# Side-chain replacements in a minibinder against hypoxanthine phosphoribosyltransferase

The target was a bacterial hypoxanthine phosphoribosyltransferase.

Target sequence: MPEFIPFLEKNDIDKMVATVAQKISADYQDSEPVLIGVLKGAFIFISDLVRHLTIPVQLDFLCAASYGSGTASSGEIRLTKDVETDIRDKDVLVIEDIIDTGLTLDYIINHLKAFAPKTIKVCTLLDKRERRVSDIEVDYACYEVEKGFLVGYGLDYAENYRNLPEIYHLKL

Starting binder sequence: GLEEVAEEAIRQGRKIYPDGELIKVKASLADEDRVVLVIVKFKVNGKPRLVYYEQEAKVENGELILLSELEIKFIVKIN

Modelled complex:
Amino acid sequence: MPEFIPFLEKNDIDKMVATVAQKISADYQDSEPVLIGVLKGAFIFISDLVRHLTIPVQLDFLCAASYGSGTASSGEIRLTKDVETDIRDKDVLVIEDIIDTGLTLDYIINHLKAFAPKTIKVCTLLDKRERRVSDIEVDYACYEVEKGFLVGYGLDYAENYRNLPEIYHLKL
Amino acid sequence: GLEEVAEEAIRQGRKIYPDGELIKVKASLADEDRVVLVIVKFKVNGKPRLVYYEQEAKVENGELILLSELEIKFIVKIN
């Protein structure tokens, strides 16, 4: 039976999201940015974030998945859903639930560059830097996490626990 | 040490991308020195290919001790 150790409470998450939303609203006050949520993990975070923003935005999503045969040799990152919004010459803000190695985000940013956006910046709920191998830059982070395996508020373990209203460390 | 892990990562990545131009390799310790992370970047037909590896490890008396085989965790293809 897995153990759920409380990490971030619902009210704490709401305050963090509101704080980051205020910074984004100020920084983009003369823009109408396109926010791109990375499914599935970011679906709750982006839903709360956009409702705290005080600027007009456009919203889209993409889904990147690691796909492998089940050998130990590799999973390959690919898109199962791409953006539908025309982002040419737009300010783009990519919204993630957590950034660990940064490799999925590295893929996504380079993919989006092919559509010639004006800018691409990154917002994450959780920034977990110890395993970072990518040179990506995180422009907005709600919380910096040192370690742990996290579930809730969109974060999953084997597609479970995304719907928990709070974030927990999962101990198996 | 880490250089030897990086060399093995390149060797394994070369099996996947035999004609790839090696652009970058980086090996580092993470998780309180319990894992070695390696990224190897190849250029294949002008396009970046990144191979990401992990290997369980520990450091005792300043010496890196490898506890598992080097494992490819996933590959990033950039078009």

All structures and binding effects described here were computed rather than measured.

## 1. p.Ile78Leu

Binder Ile78, on strand 5, rested against the target's helical Asn110. When p.Ile78Leu was introduced, predicted binding became much tighter. Leucine kept that contact, and binder Asn79 gained a backbone hydrogen bond to the same asparagine. Moving the side-chain branch away from the backbone may have let the strand end settle. This variant became the parent sequence, the best design so far and the basis for further replacements.

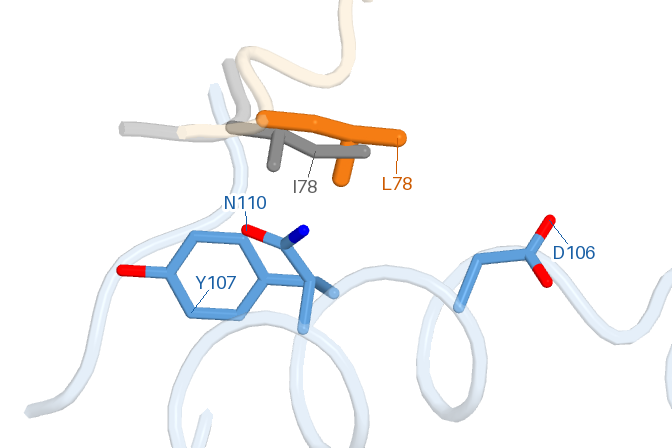
The p.Ile78Leu site, with the old side chain gray, the new one orange, and target Asp106, Tyr107 and Asn110 blue. Each close-up shows one of several predicted models, with close polar atoms joined by dashes; the description keeps to bonds found in a majority of the models.

## 2. p.Ala30Met + p.Asn79Tyr

Binder Ala30, on strand 1, lay against target Glu130 and Arg131, while the terminal Asn79 hydrogen-bonded to target Asn110. The p.Ala30Met + p.Asn79Tyr variant was predicted to bind far worse. No reliable pose emerged. Methionine may have crowded the target helix, but the two replacements could not be separated.

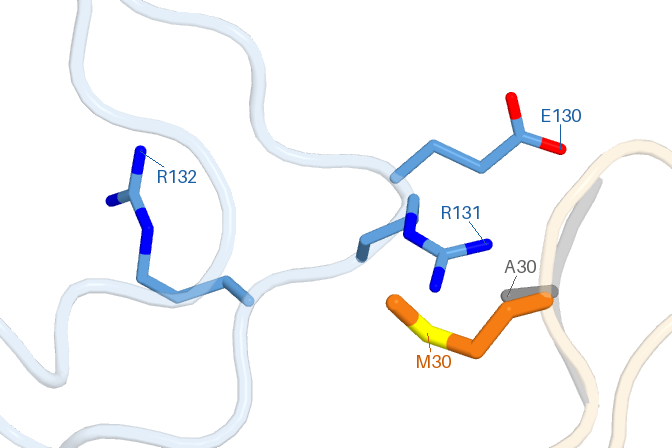
The p.Ala30Met replacement, laid onto the parent's pose beside target Glu130, Arg131 and Arg132.

## 3. p.Lys73Leu + p.Leu78Ser

Consider p.Lys73Leu + p.Leu78Ser on binder strand 5, where Lys73 grazed target Gly75 and Leu78 met target Asn110. Relative to the parent sequence, predicted affinity was greatly lowered. The binder could not be placed with confidence, so the loss of leucine's nonpolar bulk was only one possible cause.

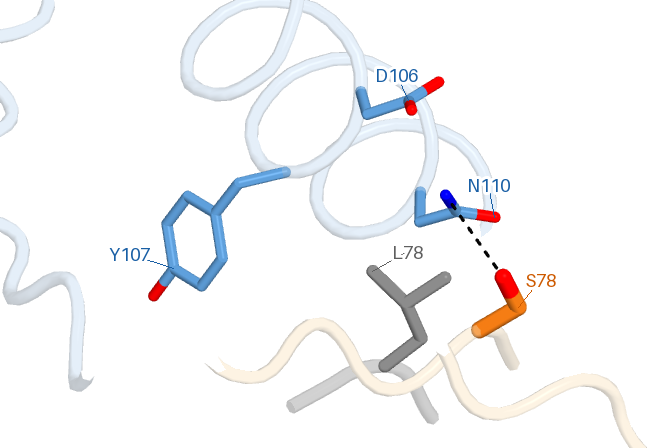
The p.Leu78Ser site with target Asp106, Tyr107 and Asn110.

## 4. p.Tyr52Met + p.Ile75His

Binder Tyr52, on strand 3, covered target Thr101, Leu103 and Val133, and binder Ile75, on strand 5, paired backbones with target Gly75. Introducing p.Tyr52Met + p.Ile75His loosened predicted binding. Methionine retained tyrosine's partners, and histidine added contact with target Glu76 and a backbone bond to target Ile77. Binder Leu37, however, lost target Val133, suggesting that poorer nonpolar packing outweighed the additions.

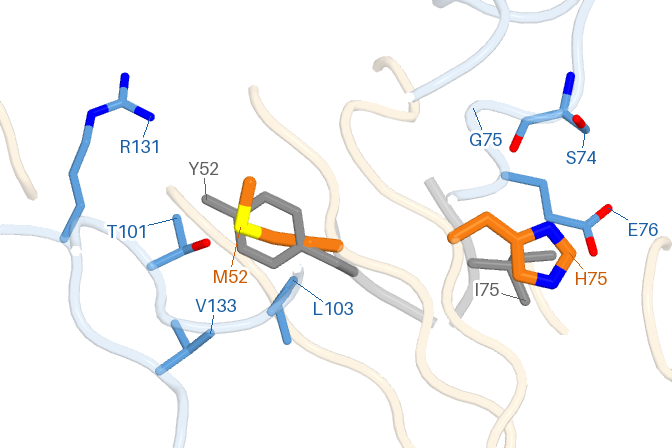
The p.Tyr52Met + p.Ile75His sites with target Gly75, Glu76, Thr101, Leu103 and Val133.

## 5. p.Asp31Tyr

Asp31, in a binder loop, formed a salt bridge with target Arg131 and a backbone hydrogen bond to target Glu130, despite the latter's like charge. The p.Asp31Tyr variant was expected to bind far worse, and it yielded no dependable pose. A bulky, neutral ring probably could not substitute for a compact carboxylate beside the arginine.

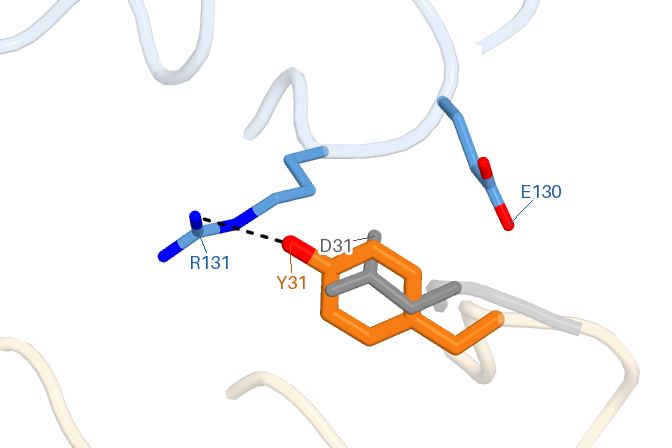
The p.Asp31Tyr site with target Glu130 and Arg131.

## 6. p.Ala30Ile

Consider p.Ala30Ile, which enlarged the binder methyl group lying against target Glu130 and Arg131. Computed affinity fell far below that of the parent sequence. No trustworthy pose remained to inspect, but this single replacement suggested that there was little room around the alanine.

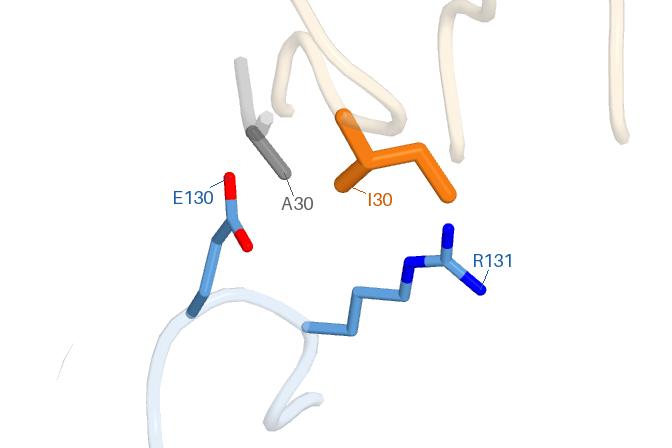
The p.Ala30Ile site with target Glu130 and Arg131.

## 7. p.Asp31Glu + p.Leu78Arg

Binder Asp31 engaged target Glu130 and Arg131, and binder Leu78 leaned on target Asn110. With p.Asp31Glu + p.Leu78Arg introduced, modelled binding was looser. Glutamate preserved the salt bridge and backbone bond, while arginine kept leucine's contact and added a bridge to target Asp106. Binder Ala30 lost touch with target Arg131, hinting that longer side chains fitted less well despite suitable charges.

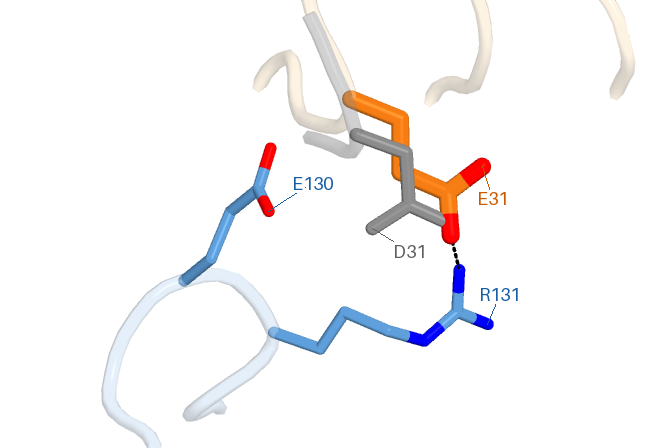
The p.Asp31Glu site with target Glu130 and Arg131.

## 8. p.Leu37Asp + p.Lys77Leu

Binder Leu37, on strand 2, nestled against target Arg131 and Val133, and binder Lys77, on strand 5, formed a salt bridge with target Glu76. The p.Leu37Asp + p.Lys77Leu variant was predicted to bind far worse. The new leucine touched the glutamate but could not pair with its charge. The aspartate lost the valine and bridged to target Arg131, while binder Asp31 lost its own bridge, perhaps through competition for that arginine.

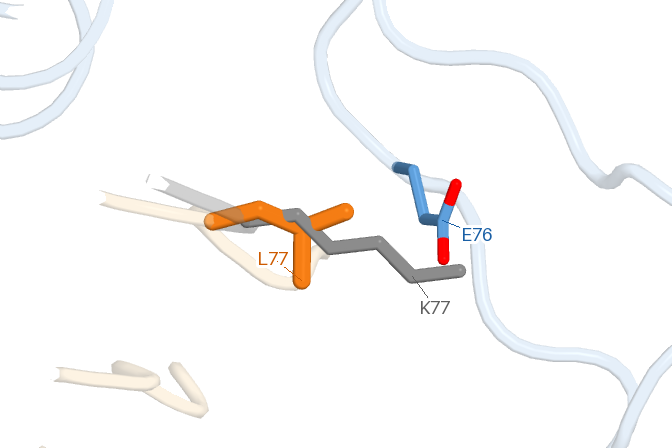
The p.Lys77Leu site with target Glu76.

## 9. p.Ser28Lys + p.Ile72Phe

Consider p.Ser28Lys + p.Ile72Phe. Binder Ser28, on strand 1, had no lasting target contact, and Ile72, on binder strand 5, only brushed target Ser74. Relative to the parent sequence, predicted affinity was raised.

Lysine hydrogen-bonded to the backbone of target Arg129, Glu130 and Arg132, at a helix end where carbonyl oxygens commonly welcome a positive group. Phenylalanine lay over target Ala72 and Gly75, whose small size plausibly accommodated a flat ring. Elsewhere, binder Asp33 gained salt bridges to target Lys128 and Arg131, while binder Lys24 lost its bridge to target Asp135. Either replacement could have supplied the benefit, and both entered the parent sequence.

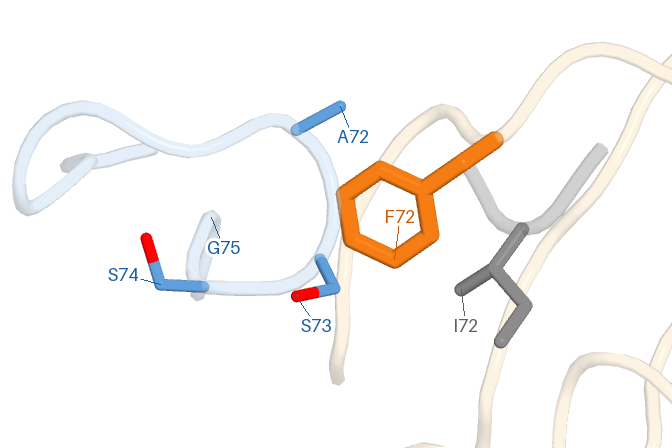
The p.Ile72Phe site with target Ala72, Ser73, Ser74 and Gly75.

## 10. p.Lys24Ile

Binder Lys24, on strand 1, now scarcely reached target Asp135. When p.Lys24Ile was introduced, predicted binding held about steady. Isoleucine found no stable partner and binder Asp33 lost its salt bridges, suggesting that these charge contacts contributed little. The parent sequence was retained.

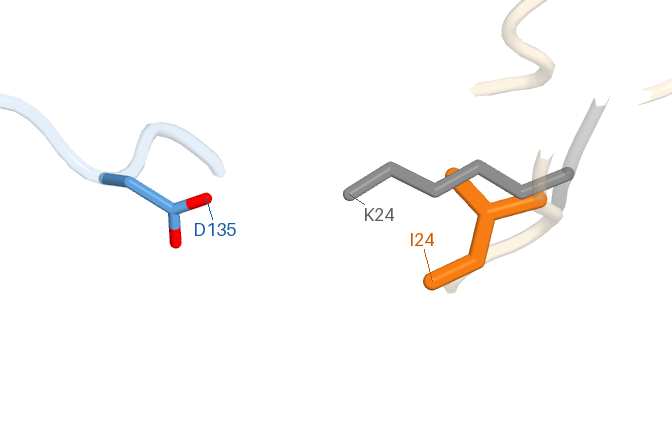
The p.Lys24Ile site with target Asp135.

## 11. p.Glu32Asp + p.Ile39Leu

Glu32, in the binder loop, touched target Glu130 and formed a salt bridge with target Lys147. Binder Ile39, on strand 2, contacted target Leu103 and Val133. The p.Glu32Asp + p.Ile39Leu variant was computed to bind better.

Aspartate kept the bridge and added a backbone hydrogen bond to target Glu130, and leucine kept both nonpolar partners. Binder Lys24 regained its bridge and binder Lys28 reached target Val133, although binder Asp33 lost its bridges. These conservative replacements probably refined the fit while preserving the chemistry. Neither was tested alone, and both were carried forward.

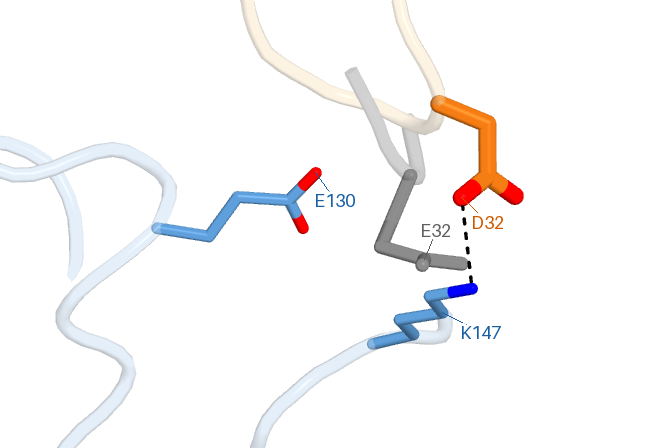
The p.Glu32Asp site with target Glu130 and Lys147.

## 12. p.Val76Ala + p.Leu78Asp

Consider p.Val76Ala + p.Leu78Asp on binder strand 5, where Val76 met target Ile77 and Tyr107, and Leu78 met target Asn110. Against the parent sequence, predicted affinity was lowered. The pose shifted: alanine only skimmed target Ser66 and Thr104, while aspartate hydrogen-bonded to the backbone of target Asp100, Thr101 and Gly102, close to the first residue's negative charge. Binder Phe74 also lost target Ile77. The new polar bonds apparently did not repay the lost packing.

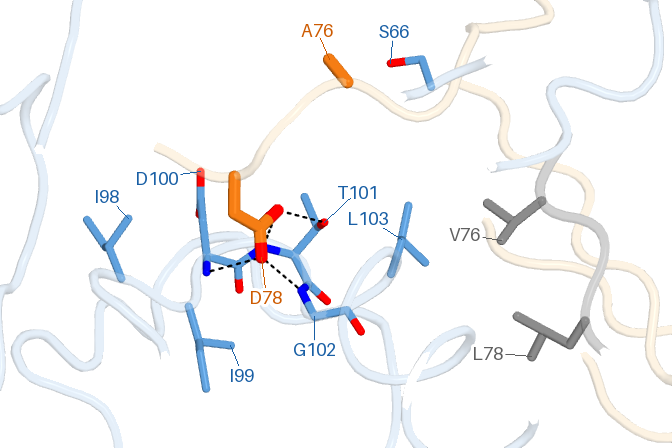
The p.Val76Ala + p.Leu78Asp sites, with the old binder laid onto the new pose near target Ser66, Asp100, Thr101 and Gly102.

## 13. p.Leu37Asp + p.Leu78His

Binder Leu37 adjoined target Arg131 and Val133, and binder Leu78 adjoined target Asn110. Introducing p.Leu37Asp + p.Leu78His made modelled binding much looser. Histidine kept the asparagine contact and hydrogen-bonded to target Asp106. Aspartate again paired with target Arg131 as binder Asp31 lost its bridge, and binder positions 37 and 39 both lost target Val133. The resemblance to variant 8 implicated the aspartate without isolating it.

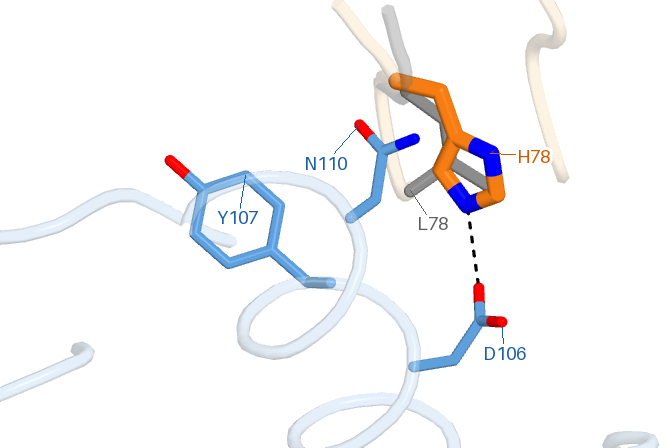
The p.Leu78His site with target Asp106, Tyr107 and Asn110.

## 14. p.Leu39Phe + p.Glu54Gln

Binder Leu39 spanned target Leu103 and Val133, while Glu54, on binder strand 3, formed a salt bridge with target Arg131. The p.Leu39Phe + p.Glu54Gln variant was expected to bind far worse. Neutral glutamine hardly touched the arginine, phenylalanine missed target Leu103, and binder Leu37 lost target Val133. Both the missing charge and an ill-fitting ring may have contributed.

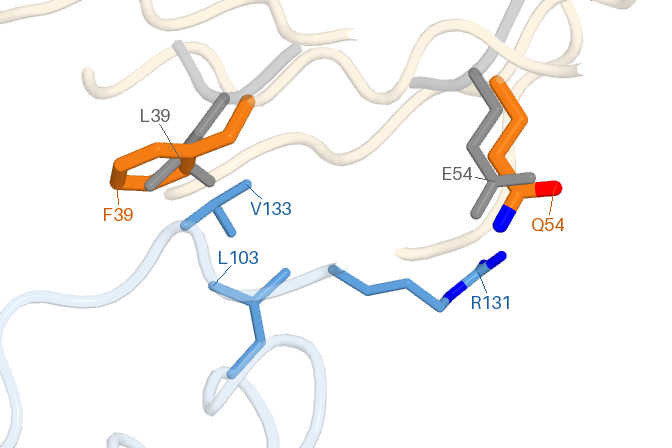
The p.Leu39Phe + p.Glu54Gln sites with target Leu103, Arg131 and Val133.

## 15. p.Tyr53Phe

Consider p.Tyr53Phe, at a position on binder strand 3 that had no persistent target contact. Relative to the parent sequence, predicted affinity was neither appreciably raised nor lowered. Phenylalanine likewise found no partner, so the hydroxyl seemed dispensable for recognition. The replacement was not kept.

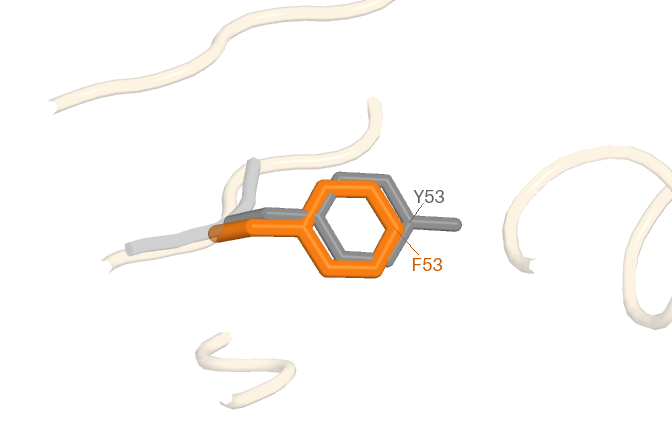
The p.Tyr53Phe site, with no target residue near enough to be drawn.

## 16. p.Leu37Phe + p.Tyr52Phe

Binder Leu37 sat against target Arg131 and Val133, and binder Tyr52 against target Thr101 and Leu103. With p.Leu37Phe + p.Tyr52Phe introduced, predicted binding loosened greatly. Binder Phe52 kept tyrosine's partners and added target Val133, but binder Phe37 and Lys28 lost that valine, and binder Glu54 lost its salt bridge. A ring at position 37 may have disturbed the arrangement around target Arg131, though the missing hydroxyl could also have mattered.

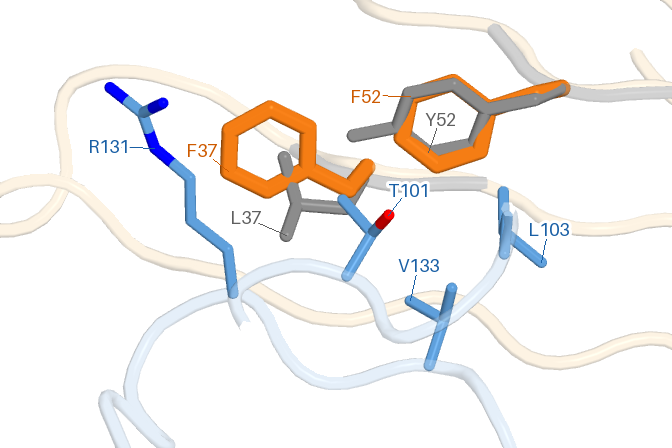
The p.Leu37Phe + p.Tyr52Phe sites with target Thr101, Leu103, Arg131 and Val133.

## 17. p.Leu37Pro + p.Lys77Glu

Binder Leu37 contacted target Arg131 and Val133, and binder Lys77 paired with target Glu76. The p.Leu37Pro + p.Lys77Glu variant was computed to bind far worse. Proline retained only the arginine contact, and the new glutamate faced the like charge of target Glu76. Repulsion and proline's poor suitability for a strand were both plausible causes.

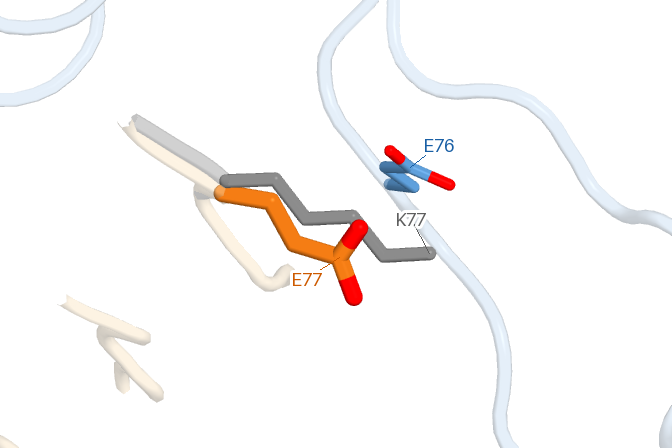
The p.Lys77Glu site with target Glu76.

## 18. p.Ala30Arg

Consider p.Ala30Arg, at the binder alanine tucked against target Glu130 and Arg131. Relative to the parent sequence, modelled affinity was sharply lowered. Arginine still touched the glutamate but brought positive charge near target Arg131, and binder Lys28 and Asp31 lost their hydrogen bonds to target Glu130. Taken with the methionine and isoleucine variants, this pointed to excess size, possibly compounded here by repulsion.

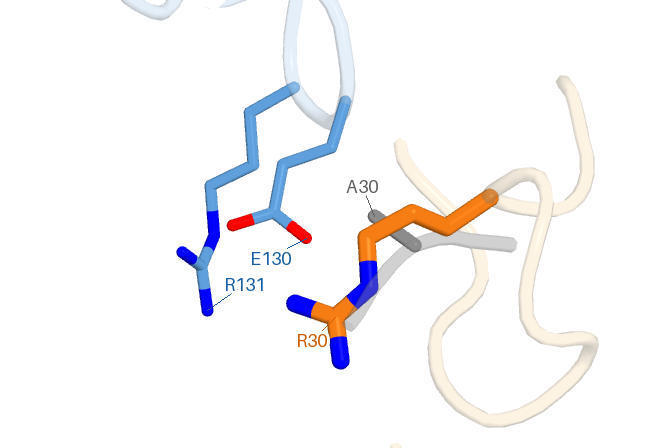
The p.Ala30Arg site with target Glu130 and Arg131.

## What the predictions favored

The best design was variant 11, which carried p.Ser28Lys + p.Glu32Asp + p.Ile39Leu + p.Ile72Phe + p.Ile78Leu and was predicted to bind far better than the starting binder.

Final binder sequence: GLEEVAEEAIRQGRKIYPDGELIKVKAKLADDDRVVLVLVKFKVNGKPRLVYYEQEAKVENGELILLSELEFKFIVKLN

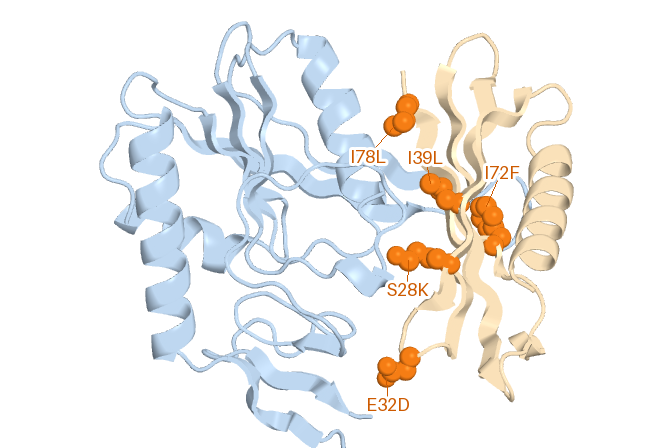
The final complex, with the target pale blue, the binder pale orange, and side chains differing from the start as orange spheres.

Around target Glu130 and Arg131, the predictions favored a small alanine at binder position 30, with binder Asp31 and Glu54 pairing with the arginine. Nearby, the preferred binder offered Lys28 to the target backbone and Asp32 to target Lys147. Its Leu37, Leu39 and Tyr52 together covered the nonpolar patch of target Leu103 and Val133.

Along strand 5, the favored binder paired the backbone of Ile75 with target Gly75 and Ile77. It supplied aromatic rings at positions 72 and 74, valine at 76, lysine at 77 opposite target Glu76, and leucine at 78, the only gain traced to a single replacement. Binder positions 24 and 53 tolerated the replacements tried.

The predictions argued most directly against bulk at binder position 30 and a neutral ring at 31. On the less certain evidence of paired replacements, they also disfavored an acid, ring or proline at 37, a polar or charged residue at 78, and loss of the complementary charges at 54 and 77. Added salt bridges or hydrogen bonds often failed to compensate when existing packing was disturbed.